User: The target is an HK97 gp10 family phage protein from Ilumatobacter, possibly just one domain of it: MKLLFTHFVDSLPADIEANLARAVVTGLDAATELVADGRNETHTSAIDSGLRVNQGLTSLNGAEVRVSGTDRFSTLEISVPWSEPDTGTSKLWAATRFASVVADEVRLAA
The starting design is an 81-residue minibinder: GKKFEITIDKKTLNEKKVKKVLKKIKEKAKEKGIDFSGLETPIGEFLLDDDDRPSALRFEFDNGSFLSIEKIDDKIHIIFA

The predicted pose of the binder on its target:
Amino acid sequence: MKLLFTHFVDSLPADIEANLARAVVTGLDAATELVADGRNETHTSAIDSGLRVNQGLTSLNGAEVRVSGTDRFSTLEISVPWSEPDTGTSKLWAATRFASVVADEVRLAA
Amino acid sequence: GKKFEITIDKKTLNEKKVKKVLKKIKEKAKEKGIDFSGLETPIGEFLLDDDDRPSALRFEFDNGSFLSIEKIDDKIHIIFA
Repeated sequence: MKLLFTHFVDSLPADIEANLARAVVTGLDAATELVADGRNETHTSAIDSGLRVNQGLTSLNGAEVRVSGTDRFSTLEISVPWSEPDTGTSKLWAATRFASVVADEVRLAA
Repeated sequence: GKKFEITIDKKTLNEKKVKKVLKKIKEKAKEKGIDFSGLETPIGEFLLDDDDRPSALRFEFDNGSFLSIEKIDDKIHIIFA
């Protein structure tokens, strides 16, 4: 099962890889308040059109942040691997906050 | 399979209407063999967030069903199929 957030952004920053990496750190910091997980050092890896979160907050490990779109608009997609039922409430809240903060950081850097 | 689809005006949305919509989604989830209980509060918060920017939330379940919630303009479009 997969949880997918889509946020529409007006434009993408010029250095998308570096800005996504920064946005992920800020997003993980914001999501920390919503889970019992400890905040660990952030490790990400490049994926097609985005980043995967390999380490930083256990509830969000395996999350992927991808960009796509045209010259006129862009889409920020955040996917989180999901296992019913034990992580439902706090994991979904953390994923929602993470996705929203990442989107806001991308918008600010554009 | 059976499809649930609704369009809601954001201007008339309140906690009472959100609870009604979530109850219907939960009923459809049960018909599809999906445990929805941990999802109600976060989805309720997503529905009630008054951010005007377009966004979407999509759940893809292992059985091939999906729940899609799109917020565009003054409308919220929900599909559970």
Where do they meet?

Model: The binder's second strand pairs with the target's N-terminal strand through backbone hydrogen bonds to K2, L4 and T6. Its second helix lies against target W82, L92 and W93, and binder R53 reaches target D104 and R107. All structures here are predicted, and every binding outcome is computed from their interfaces rather than measured. Each mutant is compared with the template, the best binder so far.

User: What do L39A, R53L and R58I do together?

Model: Predicted binding stays about level. In the helix, A39 keeps target L92 but no longer reaches W82. Loop residue 53 trades its salt bridge with target D104 for nonpolar contact with F8 and V9, while I58 preserves the strand's hydrogen bond to target L4. The salt bridge appears replaceable.

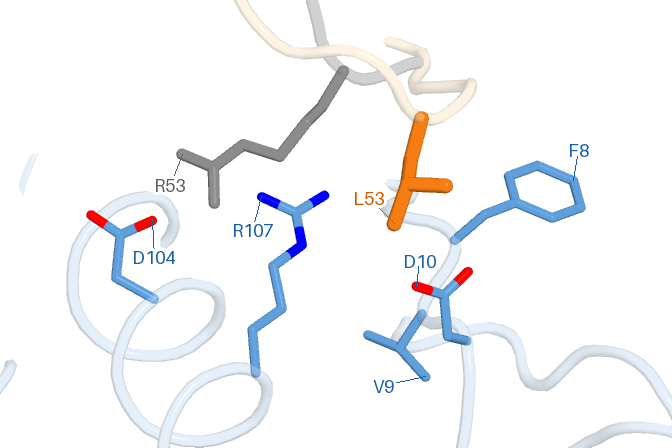
R53L near target F8, V9, D104 and R107, with the old side chain gray, the new one orange and target residues blue. Each close-up shows one of several predicted models, with close polar atoms joined by dashes; the text counts only contacts that most of the models share.

User: And G38A with F61W?

Model: The modelled interaction is essentially unchanged. Loop residue 38 gives up a backbone hydrogen bond to target T89 and rests against T87 instead. W61 covers target M1 as F61 does, so the larger ring brings no evident benefit.

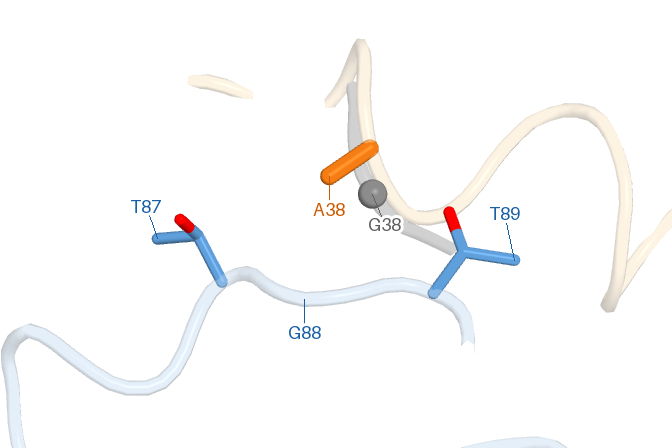
G38A beside target T87, G88 and T89.

User: What about R53E and A56D?

Model: Predicted binding holds steady, although the binder shifts. E53 leaves target D104 and R107 and only grazes S100, and D56 loses the strand's hydrogen bond to target T6. New helix contacts with target M1, T89 and W93 may compensate.

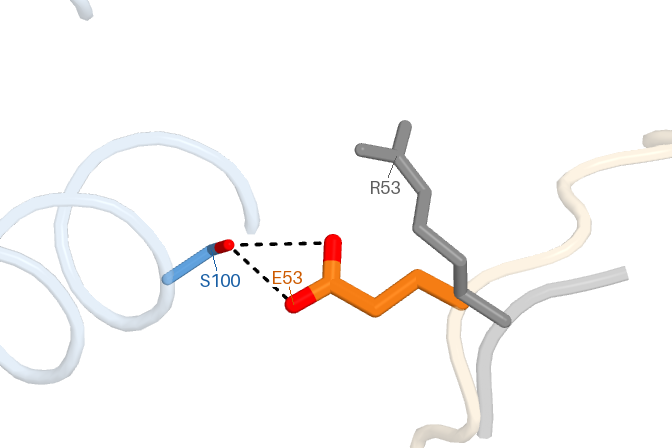
R53E near target S100, with the old binder overlaid on the new pose.

User: How does K17I, L39I and T41D compare?

Model: It makes little difference to predicted binding. Position 17, in the first helix, has no lasting target contact. I39 meets target W82 and L92 just as leucine does, and D41 only brushes target W93, suggesting that the threonine's closer contact is dispensable. The starting design remains the template.

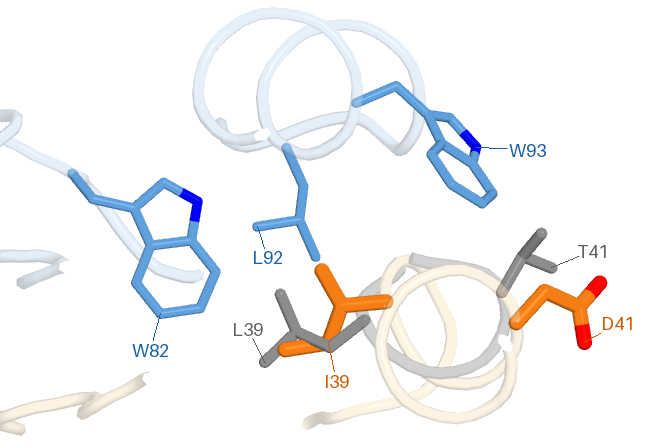
L39I and T41D with target W82, L92 and W93.

User: What happens with P42A, R53H and R58S?

Model: They are predicted to diminish binding. The mutant has no reliable placement on the target, so only the old contacts offer clues. P42 sits against target L92 and W93, and R58 lies along L4. Shrinking both could remove useful nonpolar surface, but the loss of R53 may also contribute.

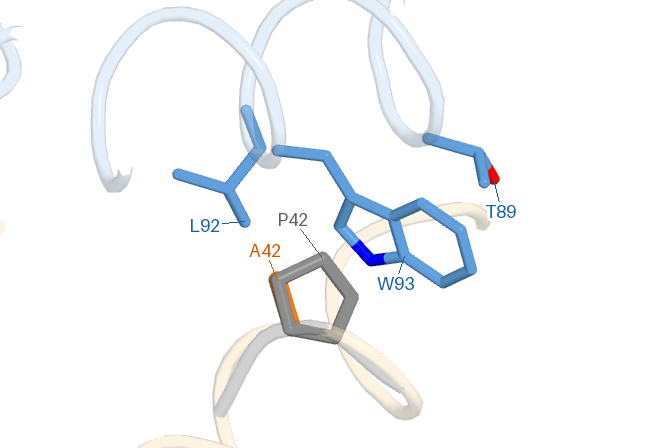
P42A near target T89, L92 and W93, with the mutant overlaid on the template's pose.

User: And L39T with F59N?

Model: The modelled interaction gets weaker, and the binder's position becomes uncertain. Both original side chains touch target L92, with L39 also reaching W82 and F59 reaching L3. Since position 39 tolerates alanine in an earlier mutant, replacing the strand's aromatic ring with a small polar amide is the likelier cause.

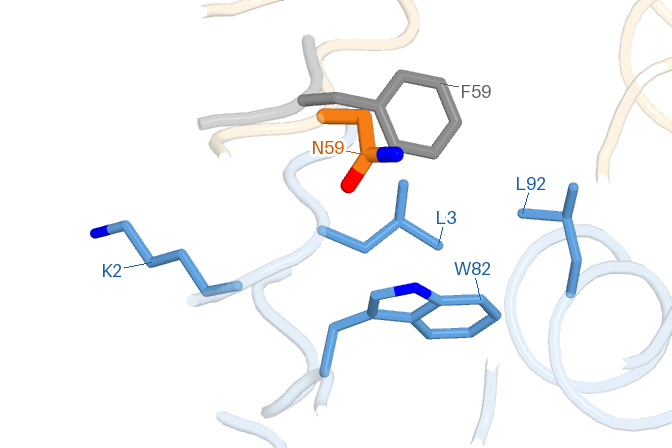
F59N with target K2, L3, W82 and L92.

User: What about E45D and R58V?

Model: This pair is predicted to diminish binding, leaving no dependable bound structure. In the template, E45 leans on target W93 and R58 on L4. Both replacements are shorter and might fall short of those partners, and aspartate also suits a helix less well.

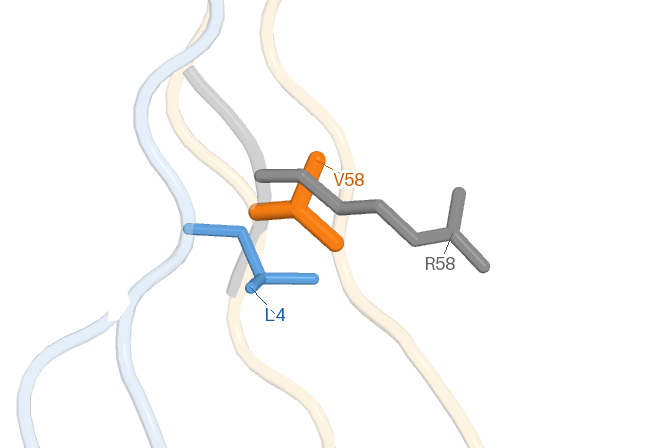
R58V beside target L4.

User: How do R58I, F61I and D62W fare?

Model: The modelled interaction weakens, with no clear docking arrangement. I58 is tolerated in the first mutant, which points toward the other mutations. F61 and D62 both contact target M1, and tryptophan cannot reproduce aspartate's hydrogen-bonding chemistry there, so this end of the strand pairing may loosen.

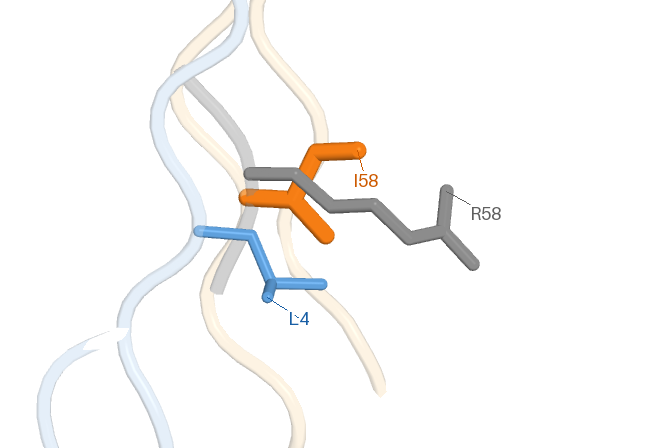
R58I beside target L4.

User: What do R53Y, P54L and S55T do?

Model: They are predicted to diminish binding, and the placement is again unreliable. These residues lead into the pairing strand, where P54 rests on target F8 and S55 skims T6, H7 and F8. Losing proline's rigidity could unsettle that approach, though no mutation is tested alone.

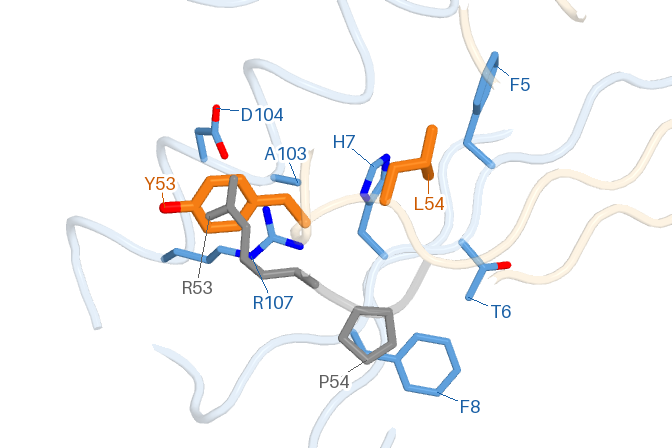
R53Y and P54L near target F8, D104 and R107, with the mutant overlaid on the template's pose.

User: And P42L with S55Q?

Model: The modelled interaction gets stronger. L42 keeps target L92 and W93 and extends to T96, while Q55 stays as peripheral as the serine. Leucine plausibly covers this largely nonpolar patch better, and it suits a helix. Binder E60 also settles against target K2 and L4, while the G38 bond to target T89 and the F59 contact with L92 disappear. Both mutations enter the template.

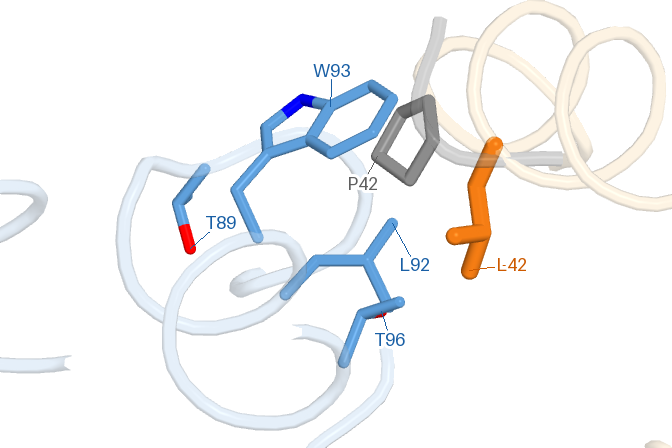
P42L with target T89, L92, W93 and T96.

User: What about L39F and F59Y?

Model: They are predicted to diminish binding sharply, and no trustworthy complex emerges. In the template, L39 touches target L92 and F59 touches L3. A ring at 39 could crowd the interface, or tyrosine's hydroxyl could be poorly accommodated in nonpolar surroundings.

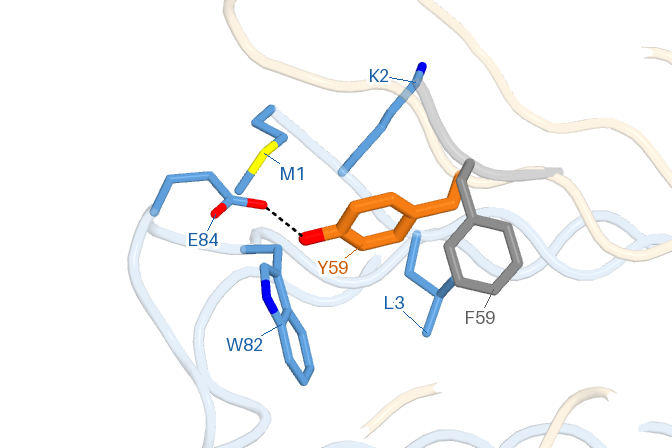
F59Y with target M1, L3, W82 and E84.

User: How about R53K, Q55P and E60F?

Model: The modelled interaction gets much weaker, with the binder's position unresolved. K53 retains the positive charge, whereas F60 removes an acid beside target K2. Proline at 55 is a natural suspect, since it restricts the backbone just where the strand begins pairing with the target.

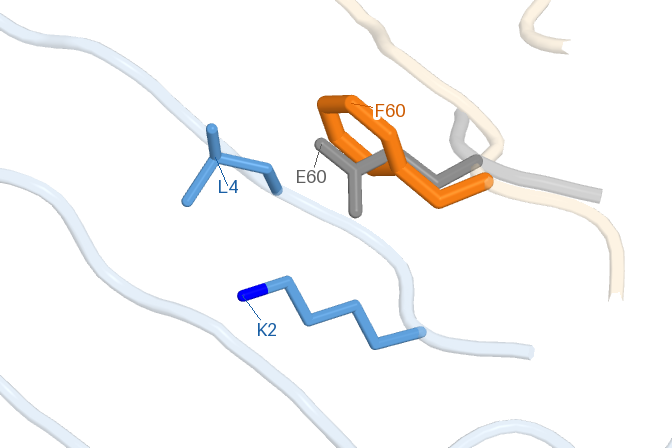
E60F with target K2 and L4.

User: What do F36L, G38V and E45H do?

Model: They are predicted to boost binding. Loop residue 36 has no persistent target contact before or after. Where glycine only grazes target L92, V38 lightly touches W82, T89 and L92. H45 keeps the contact with target W93, perhaps helped by offering a ring to the indole. These modest differences don't single out a cause, and all three mutations carry forward.

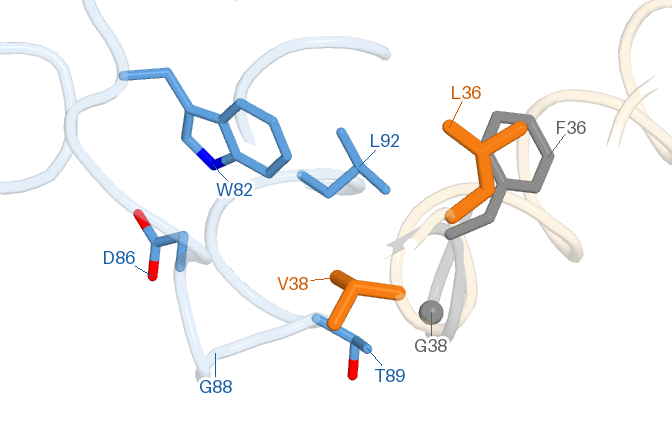
G38V and F36L with target W82, G88, T89 and L92.

User: And L42E with Q55A?

Model: Predicted binding falls steeply. E42 still meets target L92 and gains a hydrogen bond to T96, but loses W93. A55 gives up the firm contact that Q55 now makes with target H7. Placing a charge against a nonpolar patch probably costs more than the hydrogen bond repays.

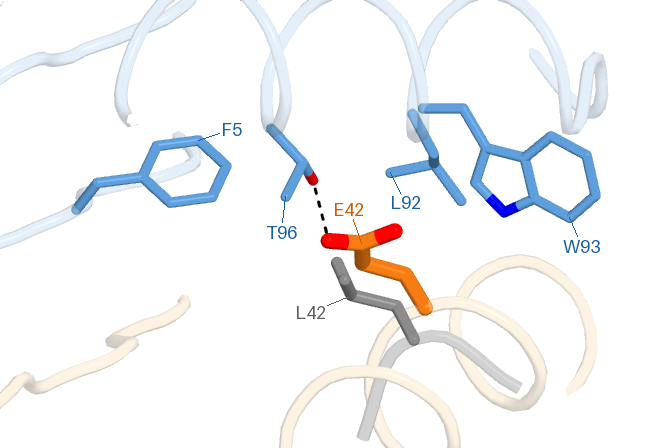
L42E with target F5, L92, W93 and T96.

User: What about Q55F and E60F?

Model: The modelled interaction is about as strong as before, so the template stays. F55 contacts target F5 as well as H7, and F60 keeps its backbone bond to target K2 while lying against K2 and L4. This tolerance of F60 adds to the suspicion of proline in the earlier Q55P mutant.

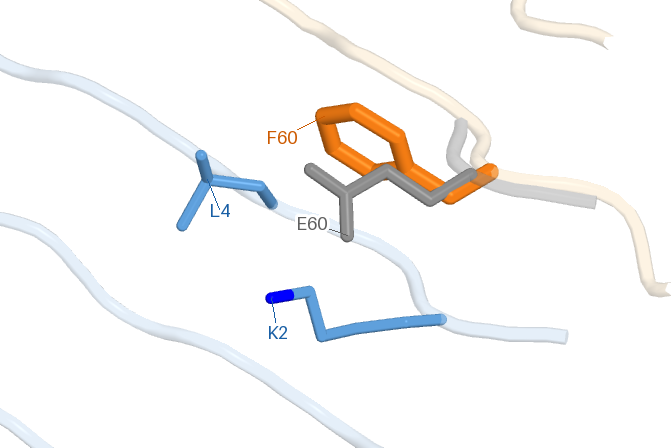
E60F with target K2 and L4.

User: How do R58H and F59W fare?

Model: They are predicted to diminish binding greatly. H58 retains the bond and contact with target L4, and W59 adds target W82 to L3. Binder R53 and E60 lose close contact with target R107 and L4, respectively. The bulkier ring may disturb the fit, but the contacts hardly explain so large a drop.

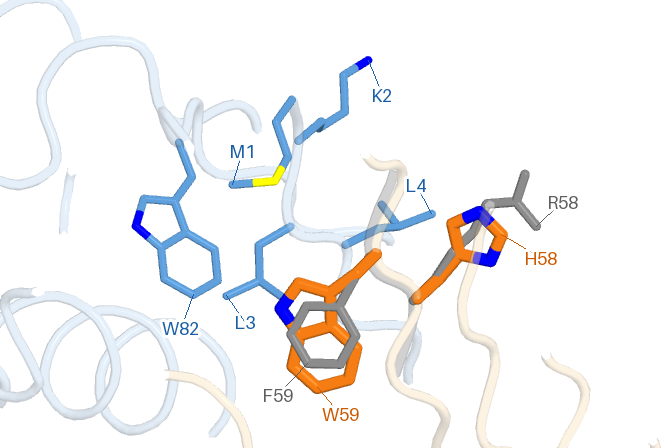
R58H and F59W with target L3, L4 and W82.

User: And L42V with F59Y?

Model: The modelled interaction becomes far weaker. V42 still touches target L92 and W93, and Y59 still touches L3, so the contacts don't reveal why. Valine is shorter and less comfortable in a helix than leucine, and both mutants carrying Y59 fare badly, so either could be responsible.

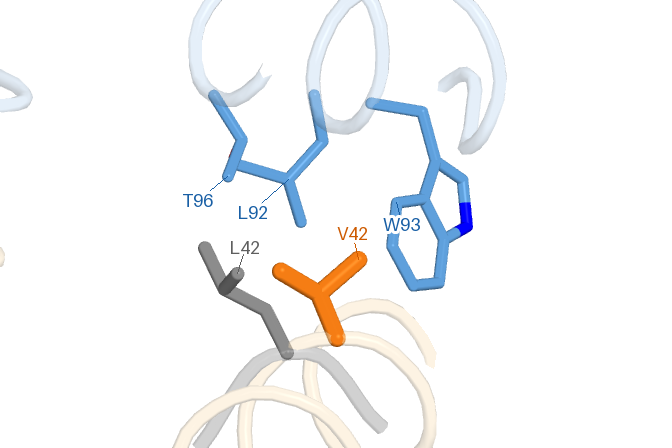
L42V with target L92, W93 and T96.

User: What happens with L39Q and T41D?

Model: They are predicted to boost binding. Both helix positions actually loosen their contacts: Q39 only skims target M1, W82 and L92, and D41 just brushes W93. Polar side chains may suit these spots at the rim, though the contacts don't account for the gain. D41 also appears in an earlier neutral mutant, hinting that Q39 or the altered background matters. Both join the template.

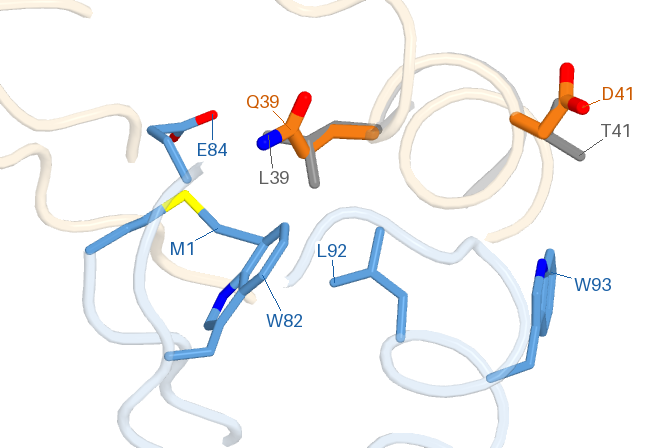
L39Q and T41D with target M1, W82, L92 and W93.

User: What about K10E and R58E?

Model: The modelled interaction gets much weaker. Binder position 10 makes no stable target contact either way, and E58 keeps its bond and contact with target L4. Nearby, binder P54 loses target F8 and moves against H7, Q55 bonds to target T6, and E60 loses target L4. The two charge reversals may disturb the strand's alignment, directly or through the binder's own fold.

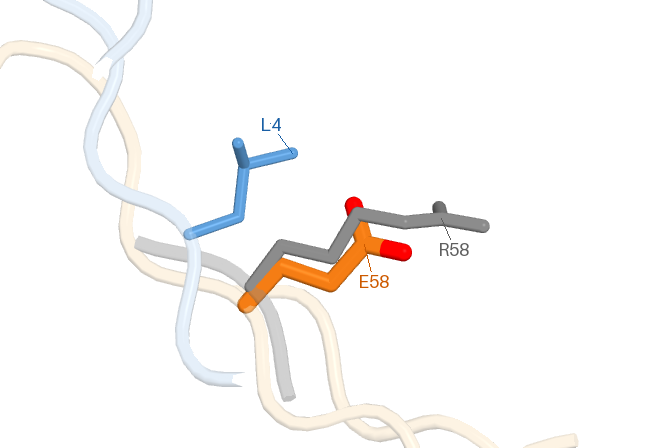
R58E beside target L4.

User: Which design is best overall?

Model: It is the template carrying F36L, G38V, L39Q, T41D, P42L, E45H and S55Q. It is predicted to bind far more strongly than the starting design, with a confidently modelled interface.
Its sequence is: GKKFEITIDKKTLNEKKVKKVLKKIKEKAKEKGIDLSVQEDLIGHFLLDDDDRPQALRFEFDNGSFLSIEKIDDKIHIIFA

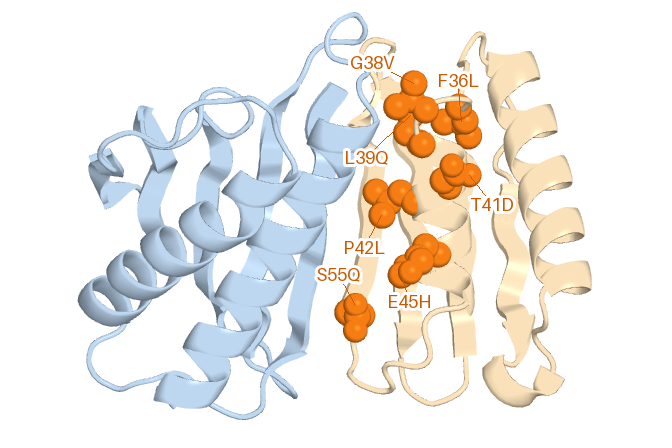
The final complex, with the target pale blue, the binder pale orange and side chains that differ from the start as orange spheres.

User: So what does this target want from a binder?

Model: The predictions favor a strand paired along the target's N-terminus, with backbone bonds from binder P54, A56, R58 and E60 to target F8, T6, L4 and K2, and D62 bonding to M1. Nonpolar binder side chains accompany it: L57 against target F5, F59 against M1 and L3, F61 against M1, and P54 and I72 against F8.

On the binder's helix they favor leucine at 42, covering target L92, W93 and T96, with H45 against W93. V38 rests on the target's T87 and G88 loop, while 39 and 41 can be polar. R53 pairs with target D104, though that salt bridge looks optional.

Phenylalanine looks safest at 59, since every mutant replacing it is predicted to bind more weakly, as is every mutant replacing R58 except one with isoleucine. The predictions also argue against a small or charged residue at 42 and proline at 55. These mutations all come in combinations, so their individual effects remain inferences.